# Tuning a minibinder against a bacterial phosphatase domain

The target was a protein from Actinomycetota that contains a tyrosine-specific protein phosphatase domain, and the binder was a four-helix minibinder of 82 residues.

Target sequence: MNQPFNTNGGIHEIPLPSGTGRLWLCGKHYIGPNVEEVLANCDNAIAVCLVQEHELIDRYPSYIEWHETHAGTRGVWNPIDDLSYPEFDEIFEFVTTLTDHLNNGQSLVVHCAAGIGRAGTTATALLMMLGMNATDALTHVREHRPMAGPEAGTQRQFIENLAVHLDGHN

Starting binder: NKISKEEYDKKFNEFVARVKELLEKNKDKFSEEDRKLIVENAKKFFKELFSNSDDKEAALEYIDDIIKDDDDVLLEIARAGL

Folding the sequences together gives this model.
Amino acid sequence: MNQPFNTNGGIHEIPLPSGTGRLWLCGKHYIGPNVEEVLANCDNAIAVCLVQEHELIDRYPSYIEWHETHAGTRGVWNPIDDLSYPEFDEIFEFVTTLTDHLNNGQSLVVHCAAGIGRAGTTATALLMMLGMNATDALTHVREHRPMAGPEAGTQRQFIENLAVHLDGHN
Amino acid sequence: NKISKEEYDKKFNEFVARVKELLEKNKDKFSEEDRKLIVENAKKFFKELFSNSDDKEAALEYIDDIIKDDDDVLLEIARAGL
Repeated sequence: MNQPFNTNGGIHEIPLPSGTGRLWLCGKHYIGPNVEEVLANCDNAIAVCLVQEHELIDRYPSYIEWHETHAGTRGVWNPIDDLSYPEFDEIFEFVTTLTDHLNNGQSLVVHCAAGIGRAGTTATALLMMLGMNATDALTHVREHRPMAGPEAGTQRQFIENLAVHLDGHN
Repeated sequence: NKISKEEYDKKFNEFVARVKELLEKNKDKFSEEDRKLIVENAKKFFKELFSNSDDKEAALEYIDDIIKDDDDVLLEIARAGL
């Protein structure tokens, strides 16, 4: 499933380097109107929501309710503050959990507000967890979803810290 | 399909003006250097959207939706690639 930005912010698959589940990125305006249809078209993926409730409540209260009903099964809601860096250990544990899903053959749709910064950073991290170096992961994400990836600042710092961590454990 | 240069230029200016308005509302959160880069990234996004879109009217509708509806989405798009 790939749709350009002019379709409610679009949705793009990020090809993964090994025989795993599949990964898609989108923004909230793509998945919020009909989460079930999006997941069905994306290999029955888990919806991974990275936005805070205030980013959804005015337009997508039904999507919030969907996550309440599907927590721990088809929905994962891990709000990331766009302007604060989460503790490395906290976000690394989250990324590890998502990596385990992919390694078990479970597909993911990861989204934030626009599907570019927070979602792109998460995709970069997942590629690194699956064996890509940071430079290749950054390039790979951007090639498959235009402009997607970590913003300068805390998101970029997380990717740099992850690269150091993974090198220290290899 | 096709849009006039006048509609393109009008929408471009509206998009850029909206980004600058949001940066002013959030001036304590961004350095002056970052604000300049954000404006340039927003201009790039707009131009790339139209260059890569087979349906120019759908591209305009998307721009209208994000200008009107969601500061968080607009700022995220504009900050891309900083």

The site centred on the target's C112–R118 segment. Around it lay hydrophobic L83 and M147, charged residues including K28, E55, R59, D82 and E151, and an N-terminal loop running from P4 to G9.

Structures and outcomes alike were computed, with each verdict resting on a modelled interface rather than a measurement. Each variant was built on, and compared with, the best design so far, called the reference.

## 1. D69→N

In the binder's third helix, D69 formed a salt bridge with target R59. The variant with asparagine ranked better and became the reference. N69 only grazed R59, so the contacts did not explain the gain, though removing a charge near binder D65, D70 and D72 may have eased repulsion.

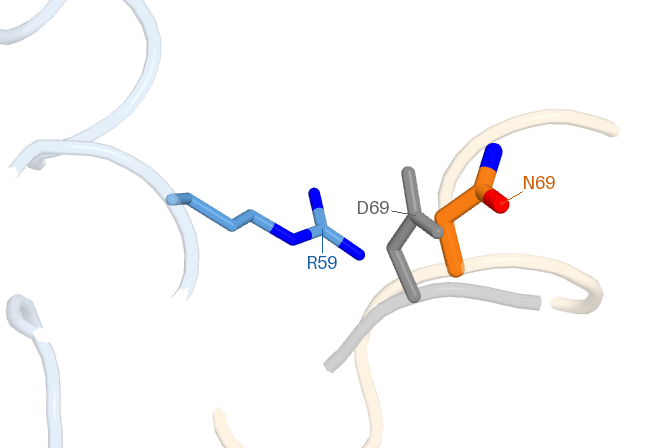
D69→N beside target R59, with the old side chain in gray, the new one in orange and the target in blue. Throughout, dashed lines are the polar contacts of just the one model drawn; the description keeps to bonds found in a majority of the models.

## 2. L49→F

Binder L49, in the second helix, made slight contact with target F5. The calculation favored phenylalanine, and it was carried forward. F49 packed against F5, probably because its larger ring reached farther, although binder D70 lost a salt bridge to target R59.

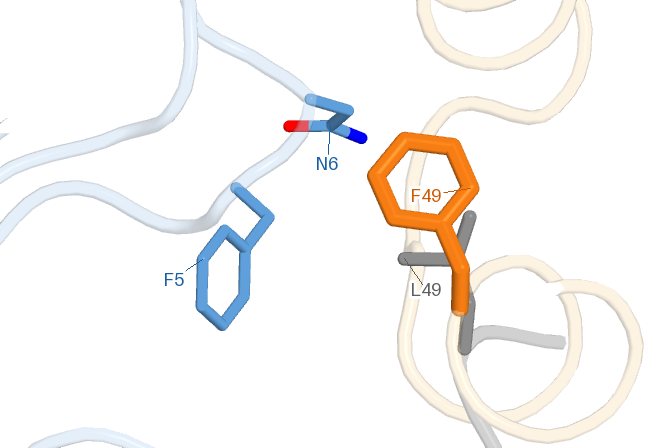
L49→F with target F5 and N6.

## 3. E57→K

E57, in the binder's third helix, had no lasting contact with the target. With its charge reversed, the design ranked far worse and could not be placed reliably on the target. No direct contact accounted for this.

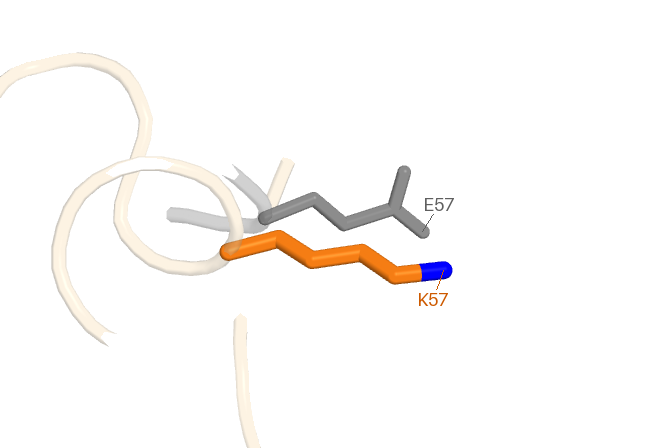
E57→K, with no target residue near enough to show.

## 4. F30→L

The binder loop residue F30 rested against target L83. Leucine was predicted to be strongly deleterious. It scarcely reached L83, and binder L82 lost its backbone hydrogen bond to target A152. Despite new contacts from binder E48 and E76, the smaller side chain apparently could not substitute for the ring.

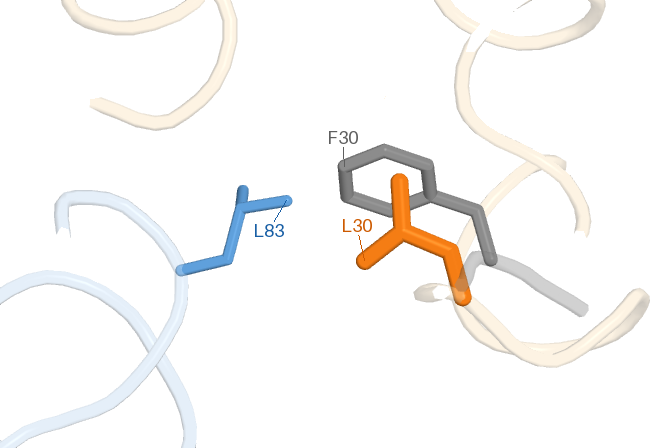
F30→L next to target L83.

## 5. E48→F

From the binder's second helix, E48 brushed target M147. The replacement was predicted to be neutral and was not kept. F48 did pack against target P146 and M147, which suggested that extra hydrophobic contact here offered little net benefit.

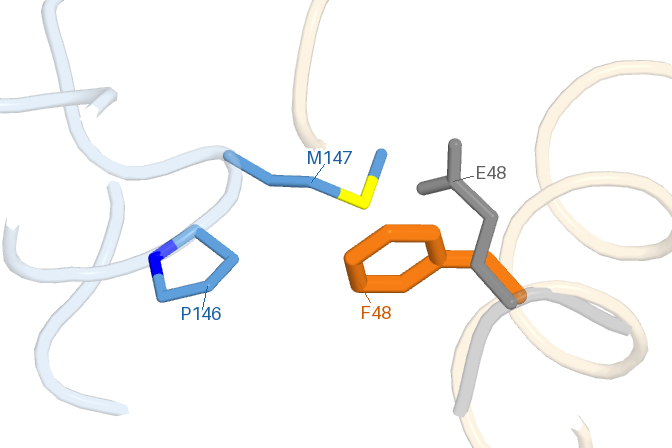
E48→F with target P146 and M147.

## 6. F49→I

This replacement removed the binder ring that lay against target F5. The variant ranked worse. I49 hardly met F5, and binder F30 lost its packing with target L83. Leucine and isoleucine had both fallen short of phenylalanine, so reach or aromatic shape probably mattered beyond hydrophobicity.

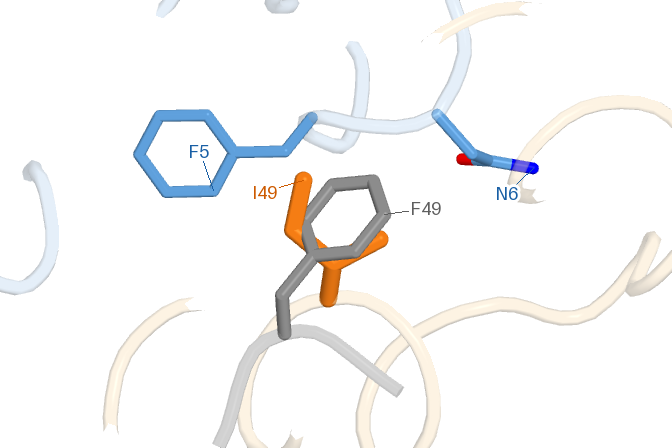
F49→I beside target F5 and N6.

## 7. S53→Q/D54→I

In the loop after the binder's second helix, S53 lightly touched target N6, while D54 had no consistent partner. The calculation strongly disfavored the pair. Neither new residue engaged the target. Binder Y62 traded target N8 for F5, binder F49 lost F5, and binder D55 lost its backbone hydrogen bond to N6. Either replacement could have reshaped the loop.

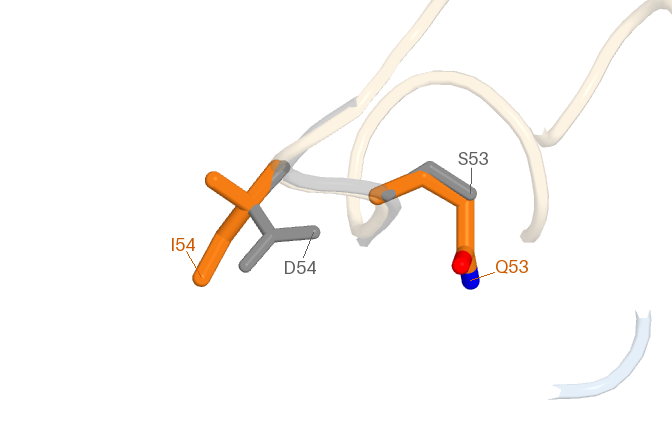
S53→Q/D54→I, with the old binder overlaid on the new pose and no target residue near enough to show.

## 8. D54→A/D65→T

Binder D54 lacked a steady target contact, whereas D65, in the third helix, formed a salt bridge with target R59. By the model, this variant was far less likely to bind, and no reliable complex emerged. Losing the bridge was a plausible cause, but the two replacements were not tested separately.

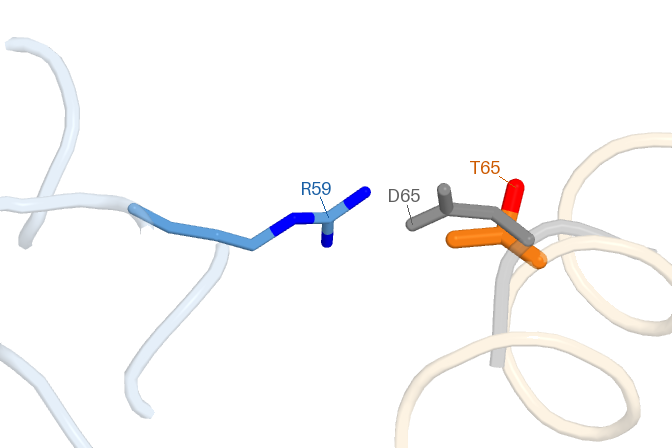
D65→T with target R59.

## 9. K29→G

K29, at the end of the binder's first helix, leaned on target L83. Glycine was expected to reduce affinity sharply, and the binder's position became uncertain. Glycine has no side chain to pack and tends to loosen helices, and either effect could have contributed.

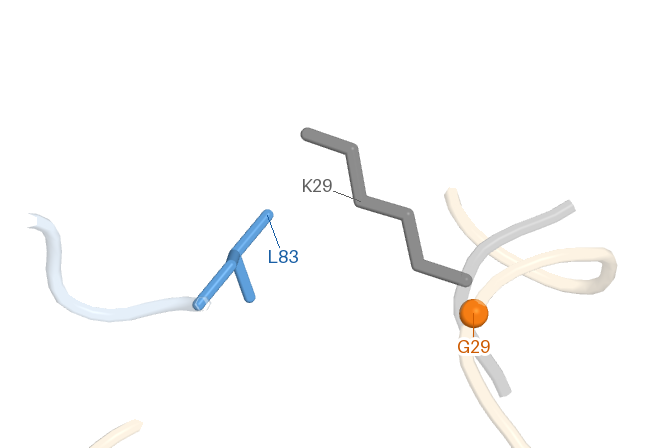
K29→G next to target L83.

## 10. D55→Y

The binder loop residue D55 made a backbone hydrogen bond to target N6. The tyrosine variant ranked far worse. Y55 only skimmed N6, perhaps because the bulky ring shifted the loop. Even a backbone contact can depend on the side chain attached to it.

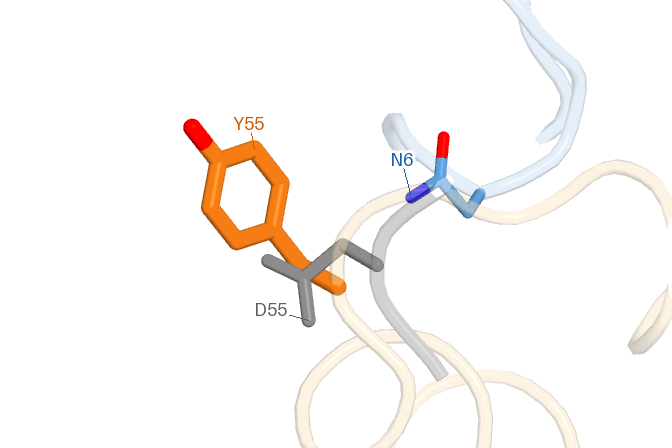
D55→Y beside target N6.

## 11. Y62→M

Y62, in the binder's third helix, lay against target N8 and G9. Methionine was heavily disfavored by the calculation, which found no dependable arrangement for the complex. A flat ring may cover the exposed backbone around a glycine better than a flexible chain can.

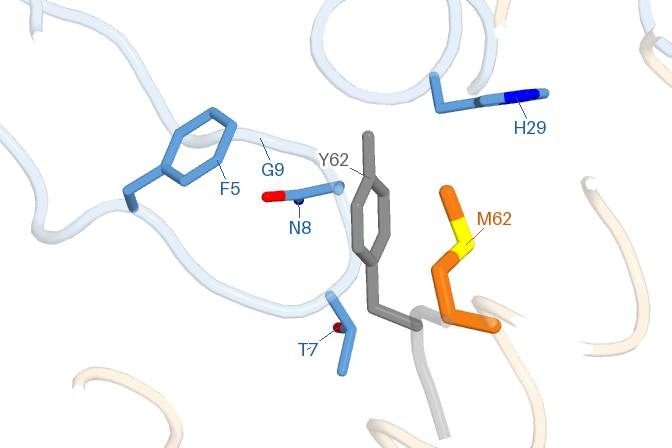
Y62→M among target F5, T7, N8, G9 and H29.

## 12. A58→Y

Also in the binder's third helix, A58 just reached target N6. Tyrosine was predicted to be highly deleterious. Y58 packed against target F5, N6 and T7 and hydrogen-bonded to their backbone, but binder F49, D55 and L82 lost their contacts with target F5, N6 and A152, respectively. The large ring seemed to displace interactions worth more than those it added.

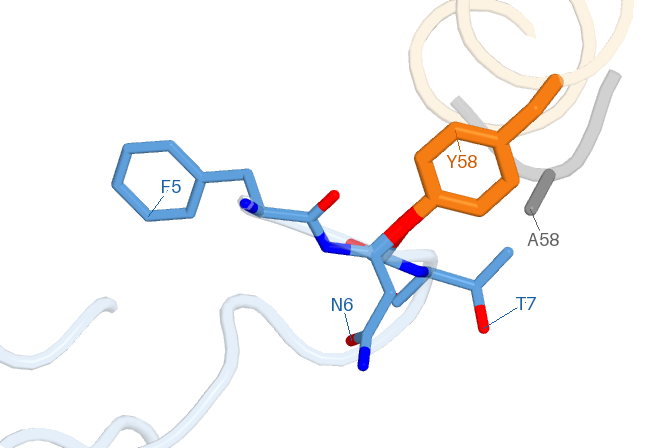
A58→Y with target F5, N6 and T7.

## 13. S53→V/Y62→H

Binder S53 grazed target N6, and binder Y62 covered target N8 and G9. Replacing both left the design much less likely to bind, by the model. V53 had no stable contact, H62 instead packed against target T7 and hydrogen-bonded to its backbone, and binder D55 lost its bond to N6. A poorer fit to the target's N-terminal loop was a likely cause, though neither replacement could be singled out.

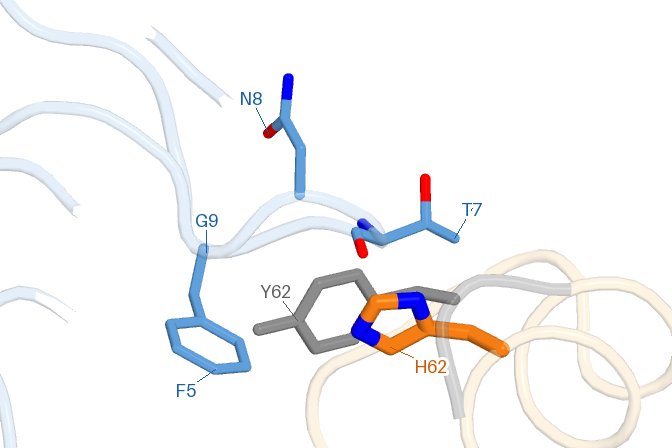
Y62→H among target F5, T7, N8 and G9.

## 14. A80→P

A80, just beyond the binder's fourth helix, sat against target M147. With proline, the design ranked far worse and had no trustworthy placement. Proline restricts the backbone and lacks an amide hydrogen, so it may have distorted the segment carrying binder E76, R79 and L82.

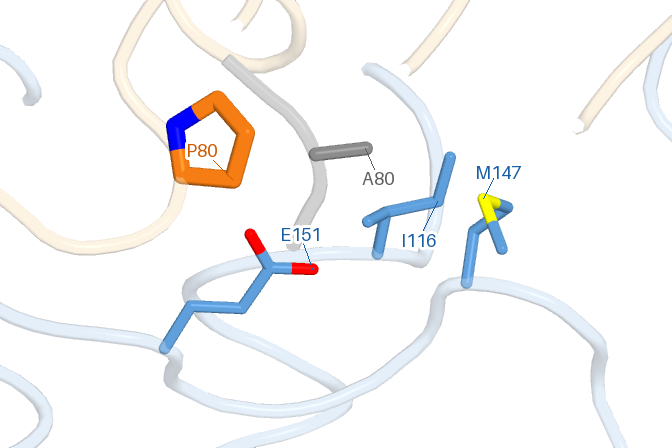
A80→P with target I116, M147 and E151.

## 15. E48→Q/D72→N

Binder E48 made glancing contact with target M147. D72, in the binder's fourth helix, formed a salt bridge with target K28 while pressing against the like-charged target E55. The two amides were expected to reduce affinity. Q48 packed against M147, and N72 hydrogen-bonded to K28 and E55. The lost bridge may have outweighed the relief from repulsion, although Q48 could also have played a part.

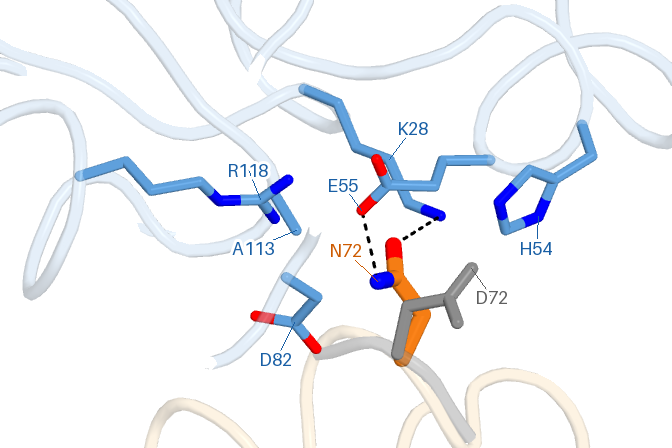
D72→N among target K28, H54, E55, D82, A113 and R118.

## 16. N69→V

Binder N69, kept from the first variant, had only a faint contact with target R59. The calculation strongly disfavored valine. V69 found no regular partner, binder K29 lost target L83, and binder E76 came near the like-charged target E151. With asparagine ahead of both aspartate and valine, this helix end appeared to suit a polar but uncharged residue.

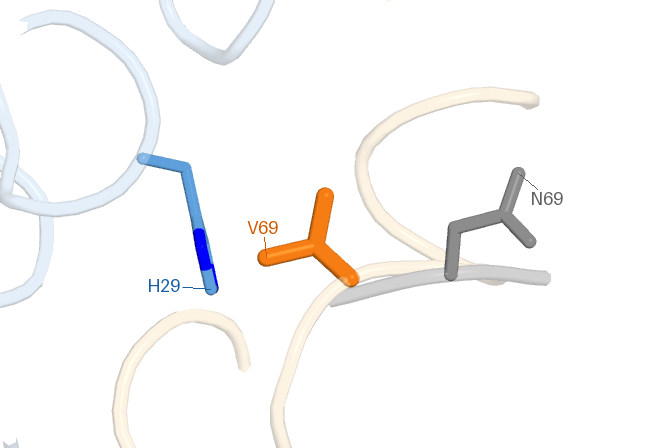
N69→V near target H29, with the old binder overlaid on the new pose.

## 17. S53→A/I77→M

Binder S53 brushed target N6, while I77, in the binder's fourth helix, packed against target I116. This variant ranked far better and became the reference. A53 packed against N6, and binder D54 took over from D55 in hydrogen-bonding to it, using both backbone and side chain. M77 had no persistent target contact, while binder E48 gained packing with target M147. A small side chain may have let the loop settle closer, but neither replacement could be credited alone.

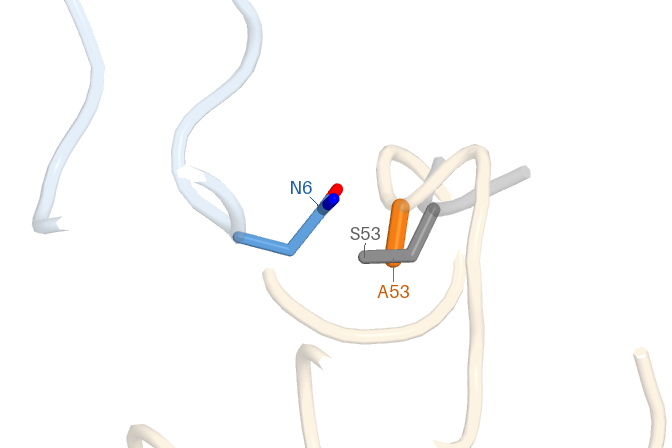
S53→A beside target N6.

## The resulting design

The best design carried L49→F/S53→A/D69→N/I77→M. It ranked far better than the start, and its interface was predicted with confidence.

Final binder: NKISKEEYDKKFNEFVARVKELLEKNKDKFSEEDRKLIVENAKKFFKEFFSNADDKEAALEYIDDIIKNDDDVLLEMARAGL

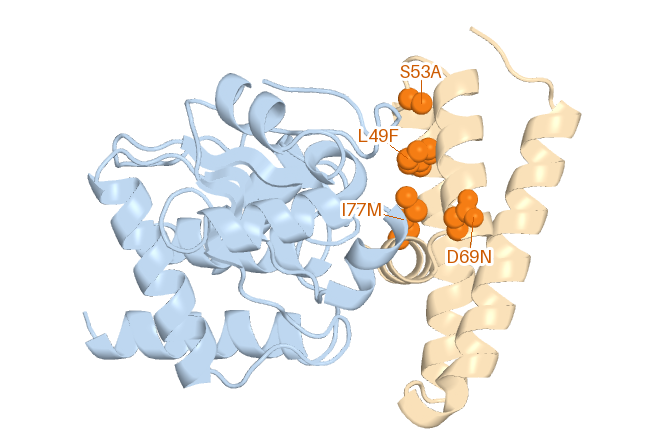
The whole final complex, with the target in pale blue, the binder in pale orange and the side chains changed from the start as orange spheres.

## What this target wants from a binder

At the centre of the modelled interface, binder E76 hydrogen-bonded to the backbone of target A114, I116 and G117 and paired with R118, much as a phosphate might. Binder R79 bridged target D82 and E151, binder F45 and V73 supplied hydrophobic packing, and the backbone of binder L82 met target A152 and R156. Binder D70 paired with target K28. None of these positions was varied, so their importance was inferred from structure alone.

Around that centre, the predictions favored aromatic binder residues: F49 against target F5, Y62 against target N8 and G9, and F30, alongside K29, against target L83. They also favored neutral, polar N69 and, as a pair, A53 with M77. Paired replacements hinted at keeping binder D65 and D72 acidic.

The predictions disfavored bulky side chains at binder positions 55 and 58, and possibly 53, along with glycine at 29, lysine at 57 and proline at 80. Adding contacts did not by itself improve a design, and the variants suggested that preserving the fit to the target's N-terminal loop mattered more.